# Nanobody recognition of a Paenibacillaceae N-acetyltransferase

Target, an N-acetyltransferase from Paenibacillaceae: MNGNGNEDEVRSGSGSADDIVAEKQGNGYVLKGPEGQAGEITYRPADAATWILDHTYVDPRYRGGNLAKRLLNLVVGEARAKGIKIIPACSYALAQFRRNAEYADVWKQ

Starting nanobody binder, numbered sequentially along the chain: QVQLQESGGGLVQAGDSLRLSCAASGRNASDAYMGWFRQAPGKEREFVAASTGFRLLADSVKGRFTISRNNAKNTVYLQMNSLKPEDTAVYYCVARGYDGFGFFPYADSYDYWGQGTQVTVSS

Predicted complex (target, then binder):
Amino acid sequence: MNGNGNEDEVRSGSGSADDIVAEKQGNGYVLKGPEGQAGEITYRPADAATWILDHTYVDPRYRGGNLAKRLLNLVVGEARAKGIKIIPACSYALAQFRRNAEYADVWKQ
Amino acid sequence: QVQLQESGGGLVQAGDSLRLSCAASGRNASDAYMGWFRQAPGKEREFVAASTGFRLLADSVKGRFTISRNNAKNTVYLQMNSLKPEDTAVYYCVARGYDGFGFFPYADSYDYWGQGTQVTVSS
């Protein structure tokens, strides 16, 4: 006989960390979840002080949470730390910049 | 206003595992972004891992280390597997609040630092 137990997905109850891992990948970040890629955000340099943020995606299985905003905040945090302004060229980022004054310091109009 | 209490360091052999813990207390501890930095002798402090709503890991430890957080206890854990002599360092638990400017791999982004716990990996 064998005691071959296959994978159990065990999750802590309240108080556990998210199962989503974010990784820097090129000019942007990818989110990896238990079932594969959960999202991504990308930007490209427009010049030495400006990025164009051109793509934001979150897998539908994870929508309804704050994952897209948390992805945006990774890019915004990096831009602030590096003295970069952002042109929000994807619809999600543009909407967030319009709605939230907290992004005004990085918004390249 | 955040106090950090670390535990779990020690002397181990290459290939071994260790688990570090860091409990946060004080006002707003539940809202703190938490993570780990390390400093090897003669080197600058190096980002290891953060829990900021996502798990973020330094490339040097990806695949070997895992960060997790128990929000009910305001405790963050660093599970370190497949340890190498290069992982020898003092490991610091770090925290910052939501406000202010900061970026997760920069040491200056963290307002609160633990005392550090020594991890030594012999070959």

All structures and outcomes here are computed predictions, not measurements.

## Trial 1

The starting design is the first parent, or running best, and receives R55→T, L56→Y and A107→P. In CDR2, R55 forms a salt bridge with target D19, hydrogen-bonds to the backbone of D18, I20 and A22, and rests against V21. L56 meets target A22, while A107 makes no steady contact.

The modelled interface deteriorates sharply, leaving no reliable pose. Threonine is probably too short to replace arginine's side-chain contacts, though proline could also distort CDR3.

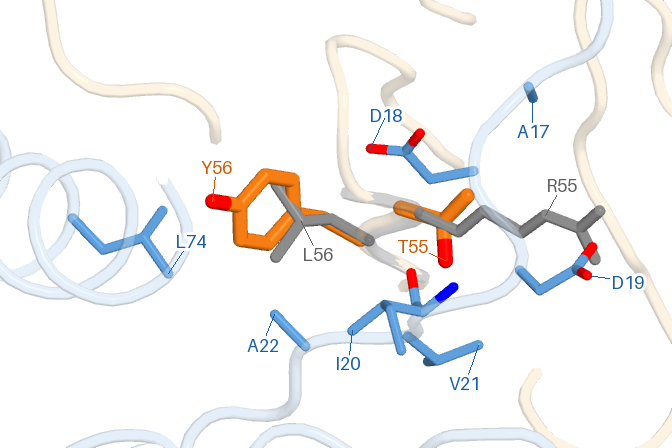
R55→T and L56→Y overlaid on the parent's pose near target D18–A22, with old side chains gray, new ones orange and target residues blue. Each close-up shows one of several predicted models, with close polar atoms joined by dashes; the text counts only contacts that most of the models share.

## Trial 2

F101→M, F103→Q and Y106→L alter CDR3 where it meets a target helix. F101 lies against R80, F103 against G77, E78 and A81, and Y106 against A81.

This variant is far less likely to bind, by the model, and its placement is uncertain. Removing these rings together may strip away the broad surface that covers the helix's small residues.

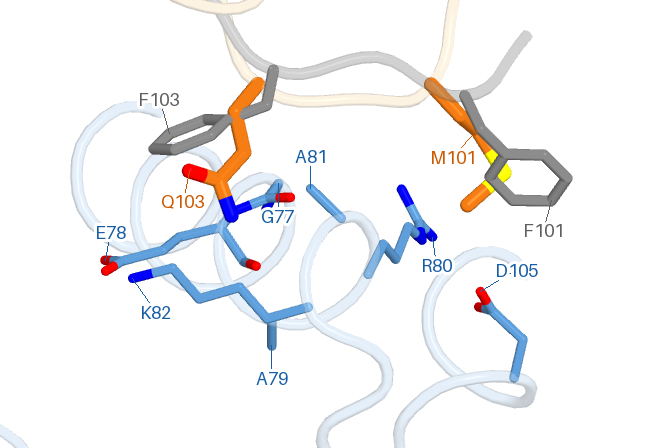
F103→Q and F101→M overlaid on the parent's pose beside target G77–K82.

## Trial 3

R55→K changes the partner of target D19, and F101→Q the ring against R80. F104→W enlarges a residue that touches target Y29 and L74.

The variant outperforms the parent in silico and replaces it. In a shifted pose, K55 keeps the backbone hydrogen bonds and the V21 contact but loses the salt bridge, while Q101 only grazes R80. W104 leaves L74 and both stacks against and hydrogen-bonds to Y29. Tryptophan's ring NH, which phenylalanine lacks, may explain the gain, although no swap is isolated.

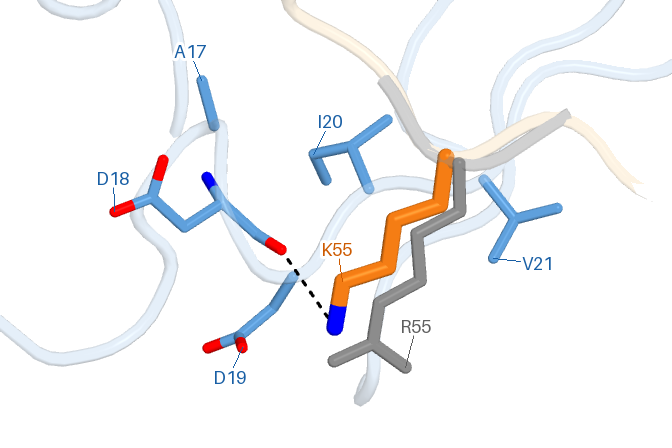
R55→K beside target A17–V21.

## Trial 4

Next come G100→F, F103→V and Y106→R. In this parent, G100 hydrogen-bonds through its backbone to target R80, F103 covers G77, E78 and A81, and Y106 touches A81.

The modelled interface deteriorates greatly, with no dependable arrangement. Valine offers less covering surface, and a bulky residue at 100 may prevent a loop shape that glycine allows.

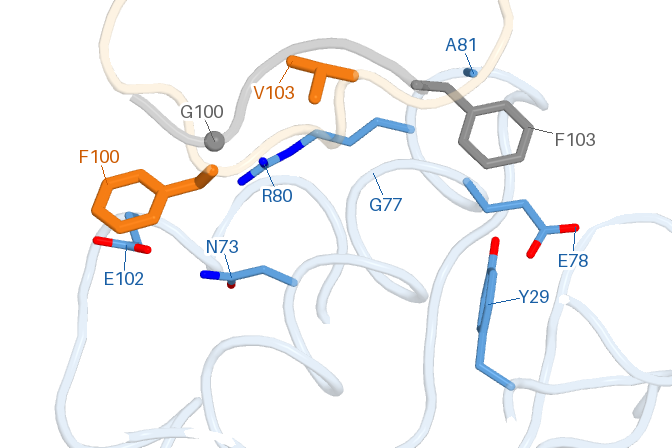
F103→V and G100→F overlaid on the parent's pose near target G77, E78, R80 and A81.

## Trial 5

T52→G and K55→T come with the reversion Q101→F. T52 has no lasting contact, K55 runs along target D18 and I20–A22, and Q101 brushes R80.

The variant underperforms badly in silico, and its docking is unresolved. F101 was accommodated in the starting design, so suspicion falls on the shortened side chain at 55 or a loosened CDR2.

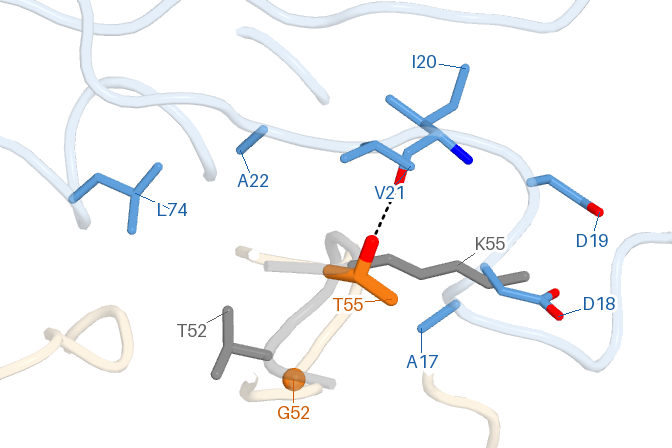
K55→T and T52→G near target A17–A22 and L74.

## Trial 6

G53→S, F54→R and K55→R rewrite consecutive CDR2 positions. The G53 backbone hydrogen-bonds to target R70, and K55 pairs with the target strand. F54 nestles between strand and helix, among I20, A22, L31, L67, R70, L71 and L74.

By the model, binding becomes much less likely, and no clear pose emerges. Arginine at 55 already suited the starting design, so the likelier problem is a charge at 54, in a mostly hydrophobic pocket.

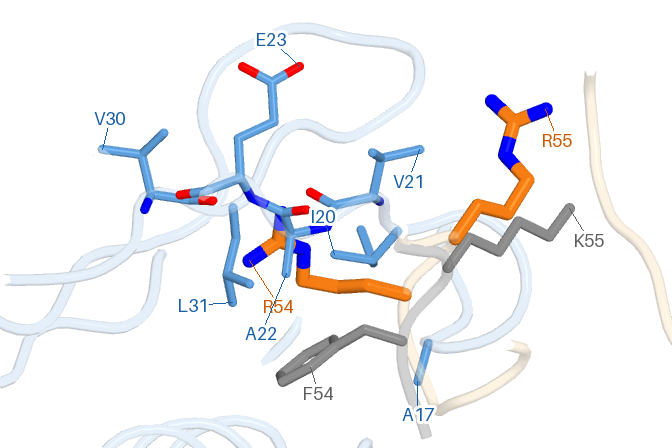
F54→R and K55→R overlaid on the parent's pose near target I20–E23 and L31.

## Trial 7

K55→T and Q101→F are now combined with F103→G. K55 follows the target strand, Q101 skims R80, and F103 covers G77, E78 and A81.

A steep deterioration of the modelled interface follows, without a trustworthy pose. Glycine leaves no side chain to cover the helix, which may compound the change at 55.

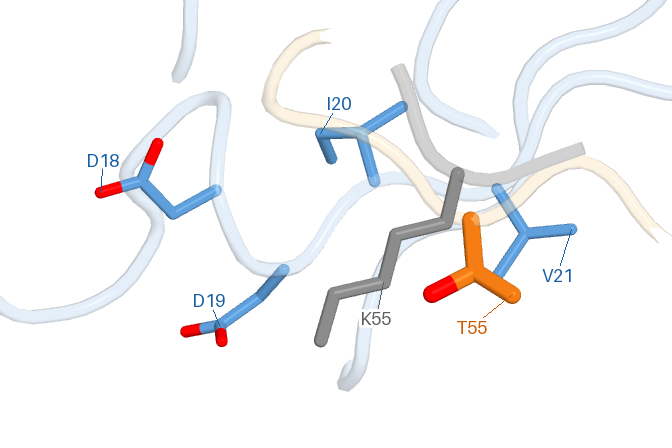
K55→T overlaid on the parent's pose beside target D18–V21.

## Trial 8

F54→M, L56→G and Y106→W change the pocket residue and those touching target A22 and A81, respectively.

In silico, the variant falls far below the parent and cannot be placed with confidence. Methionine is hydrophobic but may fill the pocket less well than a rigid ring, and glycine removes the neighbouring side chain.

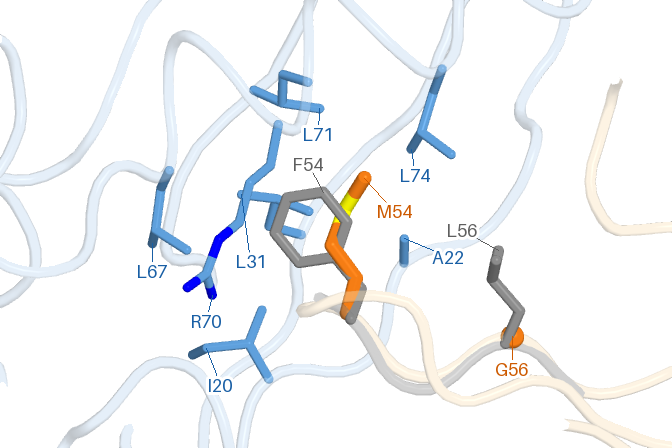
F54→M and L56→G overlaid on the parent's pose among target I20, A22, L31 and L74.

## Trial 9

The swaps are G53→Q, L56→I and F103→Y. G53 makes the backbone hydrogen bond to target R70, L56 touches A22, and F103 lies over G77, E78 and A81.

The modelled interface improves, and this variant becomes the parent. Q53 keeps the R70 bond, I56 lightly touches A22 and L74, and Y103 hydrogen-bonds to E78 while resting on E78, A81 and K82. As the pose shifts, W104 gains target K24 and F54 loses L67. Tyrosine plausibly helps by keeping the ring and adding a donor for the glutamate, but the other swaps may contribute.

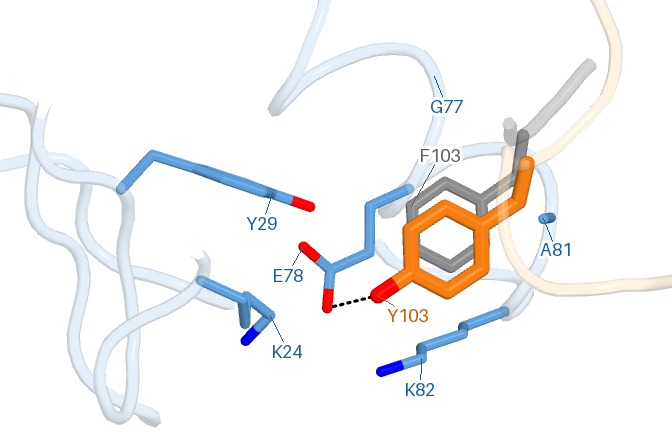
F103→Y beside target G77, E78, A81 and K82.

## Trial 10

G100→L, Y103→M and Y106→R all fall in CDR3. G100 no longer has a steady contact, Y103 hydrogen-bonds to target E78, and Y106 meets A81.

The model rates this variant much less likely to bind and finds no settled pose. Methionine lacks both ring and hydroxyl, and arginine may sit poorly near target R80 and K82.

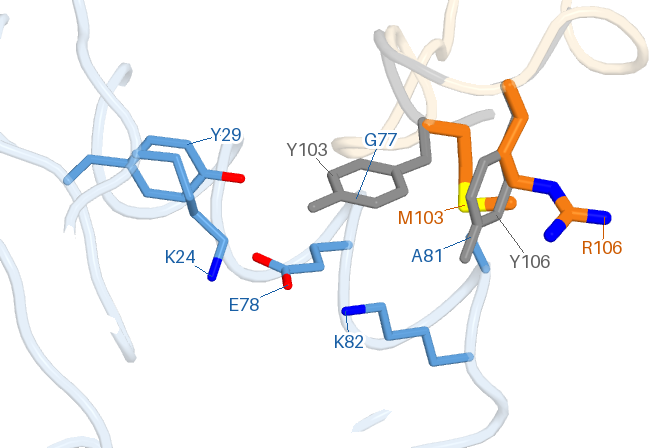
Y103→M and Y106→R overlaid on the parent's pose near target E78, A81 and K82.

## Trial 11

Q53→G, K55→T and Y103→P alter the residues that hydrogen-bond to target R70, the strand and E78, respectively.

The variant underperforms by a wide margin in silico, its position undefined. Earlier parents carried G53, so the others are likelier causes. Proline, in particular, removes the ring and constrains the loop.

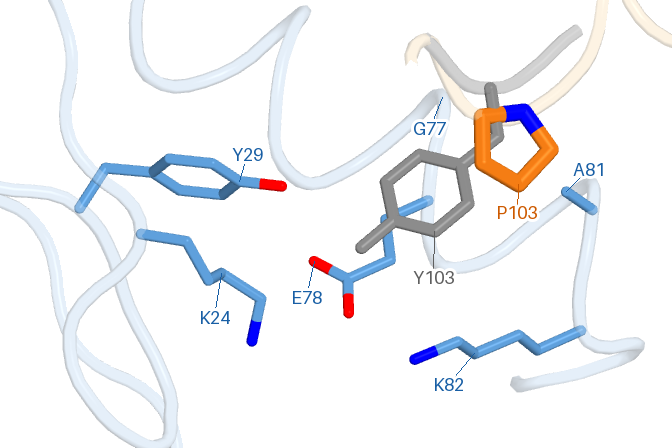
Y103→P overlaid on the parent's pose near target E78, A81 and K82.

## Trial 12

K55→E reverses the charge beside target D18. I56→A trims a residue grazing A22 and L74, and G102→A adds a methyl group where the binder skims G77.

The modelled interface deteriorates severely, and no convincing pose remains. Repulsion between the new glutamate and target D18 and D19 is a reasonable explanation, though untested alone.

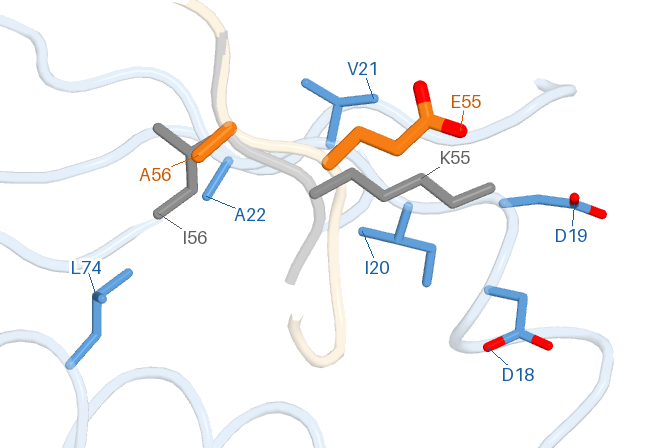
K55→E and I56→A overlaid on the parent's pose near target D18–A22 and L74.

## Trial 13

F54→Y joins K55→T and Q101→F, changing the residues in the pocket, along the strand and beside target R80.

The variant is far less likely to bind, by the model, with no secure placement. A hydroxyl may be costly to bury in the pocket, but T55 has accompanied large losses before and could account for this one.

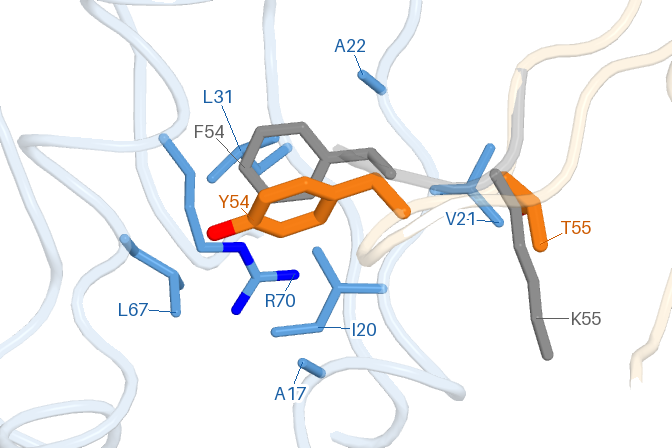
F54→Y and K55→T overlaid on the parent's pose near target I20–A22, L31 and R70.

## Trial 14

F54→I, G102→A and Y106→F retain nonpolar contact surfaces. F54 touches target I20, A22, L31, R70, L71 and L74, G102 brushes G77, and Y106 meets A81.

The variant underperforms markedly in silico, in a shifted pose. I54 retains A22, R70 and L74 but loses I20, L31 and L71. A102 and F106 keep their predecessors' contacts, Q53 now leans on R70, and Y103 loses its hydrogen bond to E78. Isoleucine appears too short to fill the pocket, suggesting that shape matters alongside hydrophobicity.

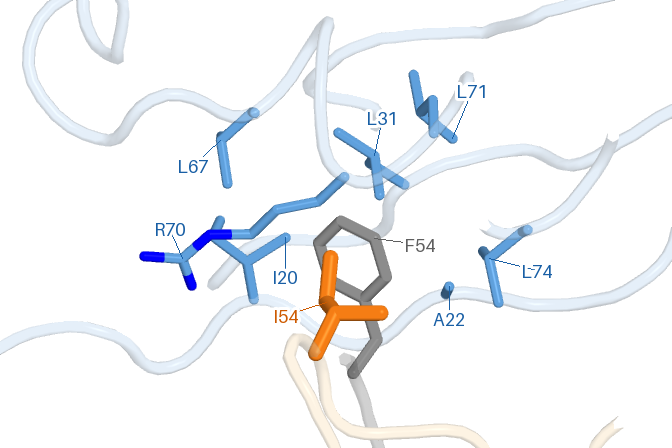
F54→I among target I20, A22, L31, R70, L71 and L74.

## Trial 15

G100→H, Y103→K and W104→H change a residue without steady contacts and the hydrogen-bond partners of target E78 and Y29.

The modelled interface deteriorates heavily, leaving the docking uncertain. Lysine and histidine can donate hydrogen bonds, but probably cannot replace the broad faces of the larger rings.

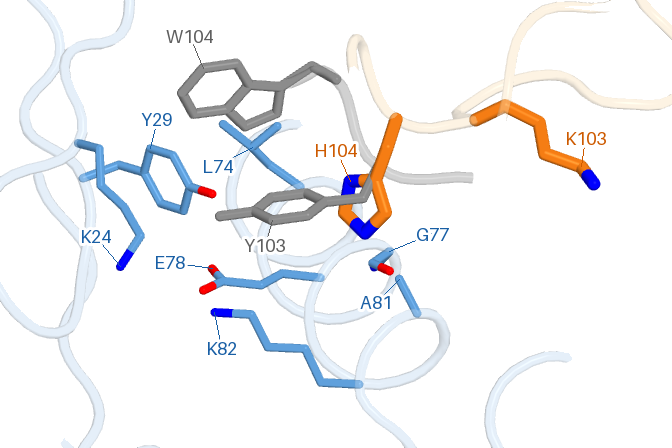
W104→H and Y103→K overlaid on the parent's pose near target K24, Y29 and E78.

## Trial 16

G100→E and G102→H accompany W104→L. The glycines make little or no contact, whereas W104 lies against target K24 and Y29.

Modelled binding becomes far less likely, and no pose is well supported. Leucine cannot hydrogen-bond to Y29, and replacing both glycines may restrict the loop.

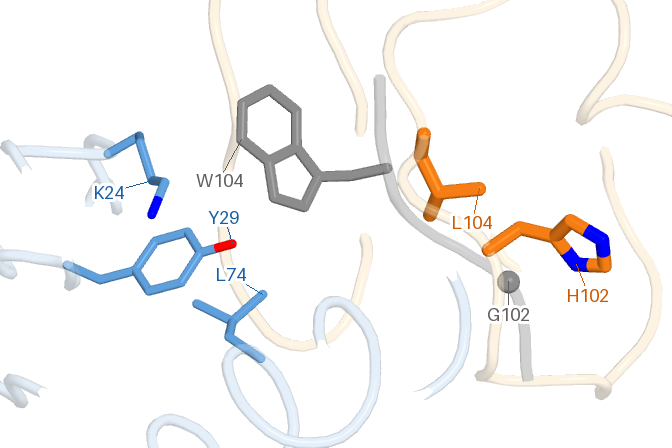
W104→L and G102→H with target K24, Y29 and L74.

## Trial 17

F54→I, K55→F and L57→V affect the pocket residue, the partner of target D18 and V21, and a position with no lasting contact.

In silico, the variant underperforms greatly and lacks a reliable pose. Isoleucine may again underfill the pocket, while phenylalanine removes the positive charge near the target's aspartates.

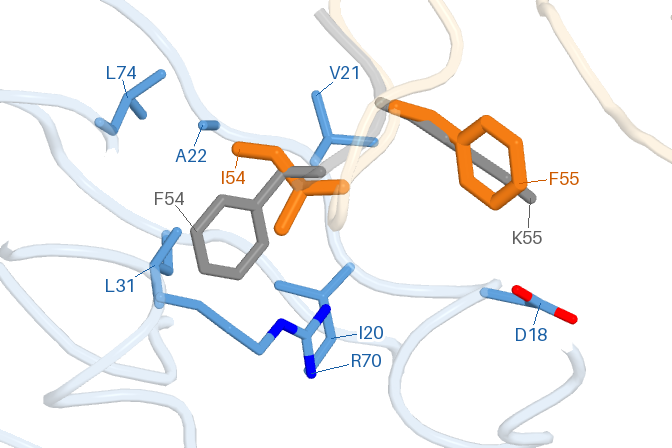
F54→I and K55→F overlaid on the parent's pose near target D18, I20–A22 and L31.

## Trial 18

Y103→A, W104→Y and Y106→D replace the rings against target E78, Y29 and A81, respectively.

The modelled interface deteriorates drastically, with no clear placement. Position 104 stays aromatic, but alanine and aspartate probably leave the helix around A81 poorly covered.

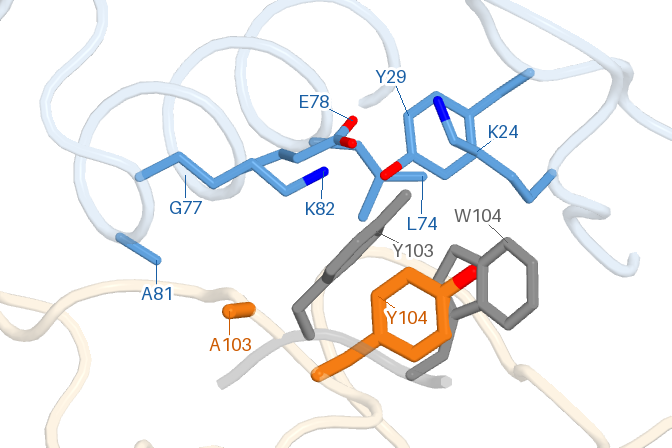
Y103→A and W104→Y near target K24, Y29, E78 and A81.

## Trial 19

Q53→G and Q101→F restore starting residues beside target R70 and R80. W104→Q changes the ring against K24 and Y29.

The variant is much less likely to bind, by the model, and its pose is unresolved. Both restored residues were tolerated earlier, so losing the aromatic surface at 104 is the likeliest cause.

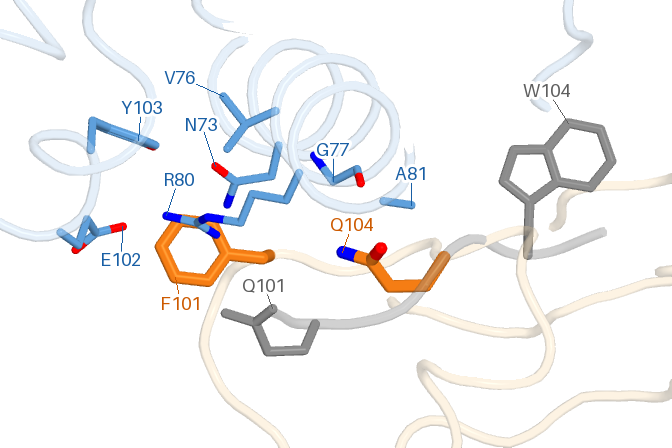
W104→Q and Q101→F with target G77, R80 and A81.

## What the target wants from a binder

The best design is the variant from trial 9, carrying G53→Q, R55→K, L56→I, F101→Q, F103→Y and F104→W. It far outperforms the starting design in silico, with a confidently predicted interface.

Final sequence: QVQLQESGGGLVQAGDSLRLSCAASGRNASDAYMGWFRQAPGKEREFVAASTQFKILADSVKGRFTISRNNAKNTVYLQMNSLKPEDTAVYYCVARGYDGQGYWPYADSYDYWGQGTQVTVSS

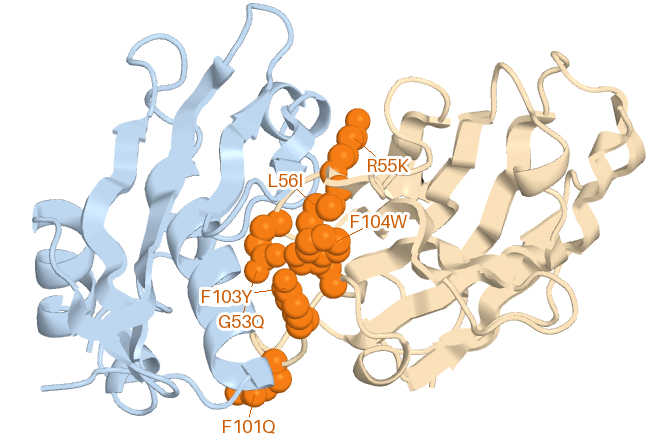
The final complex, with the target pale blue, the binder pale orange and side chains that differ from the start as orange spheres.

Because swaps always came in groups, individual preferences remain inferences. In CDR2, the predictions favor phenylalanine at 54, filling the pocket around target I20, L31, L71 and L74. They favor a long, positive side chain at 55, where the backbone pairs with the target strand, although a salt bridge to D19 appears dispensable. Position 53 reaches target R70 through its backbone as either glycine or glutamine, and framework K62 retains a salt bridge with target E23.

In CDR3, the predictions favor aromatic residues that can also hydrogen-bond: Y103 against target E78, A81 and K82, and W104 against K24 and Y29. Y106 adds cover over A81.

They disfavor replacing F54, putting threonine, glutamate or phenylalanine at 55, and removing the rings at 103, 104 or 106. Replacing G100 or G102 also occurs only in much poorer variants, so these glycines are best kept.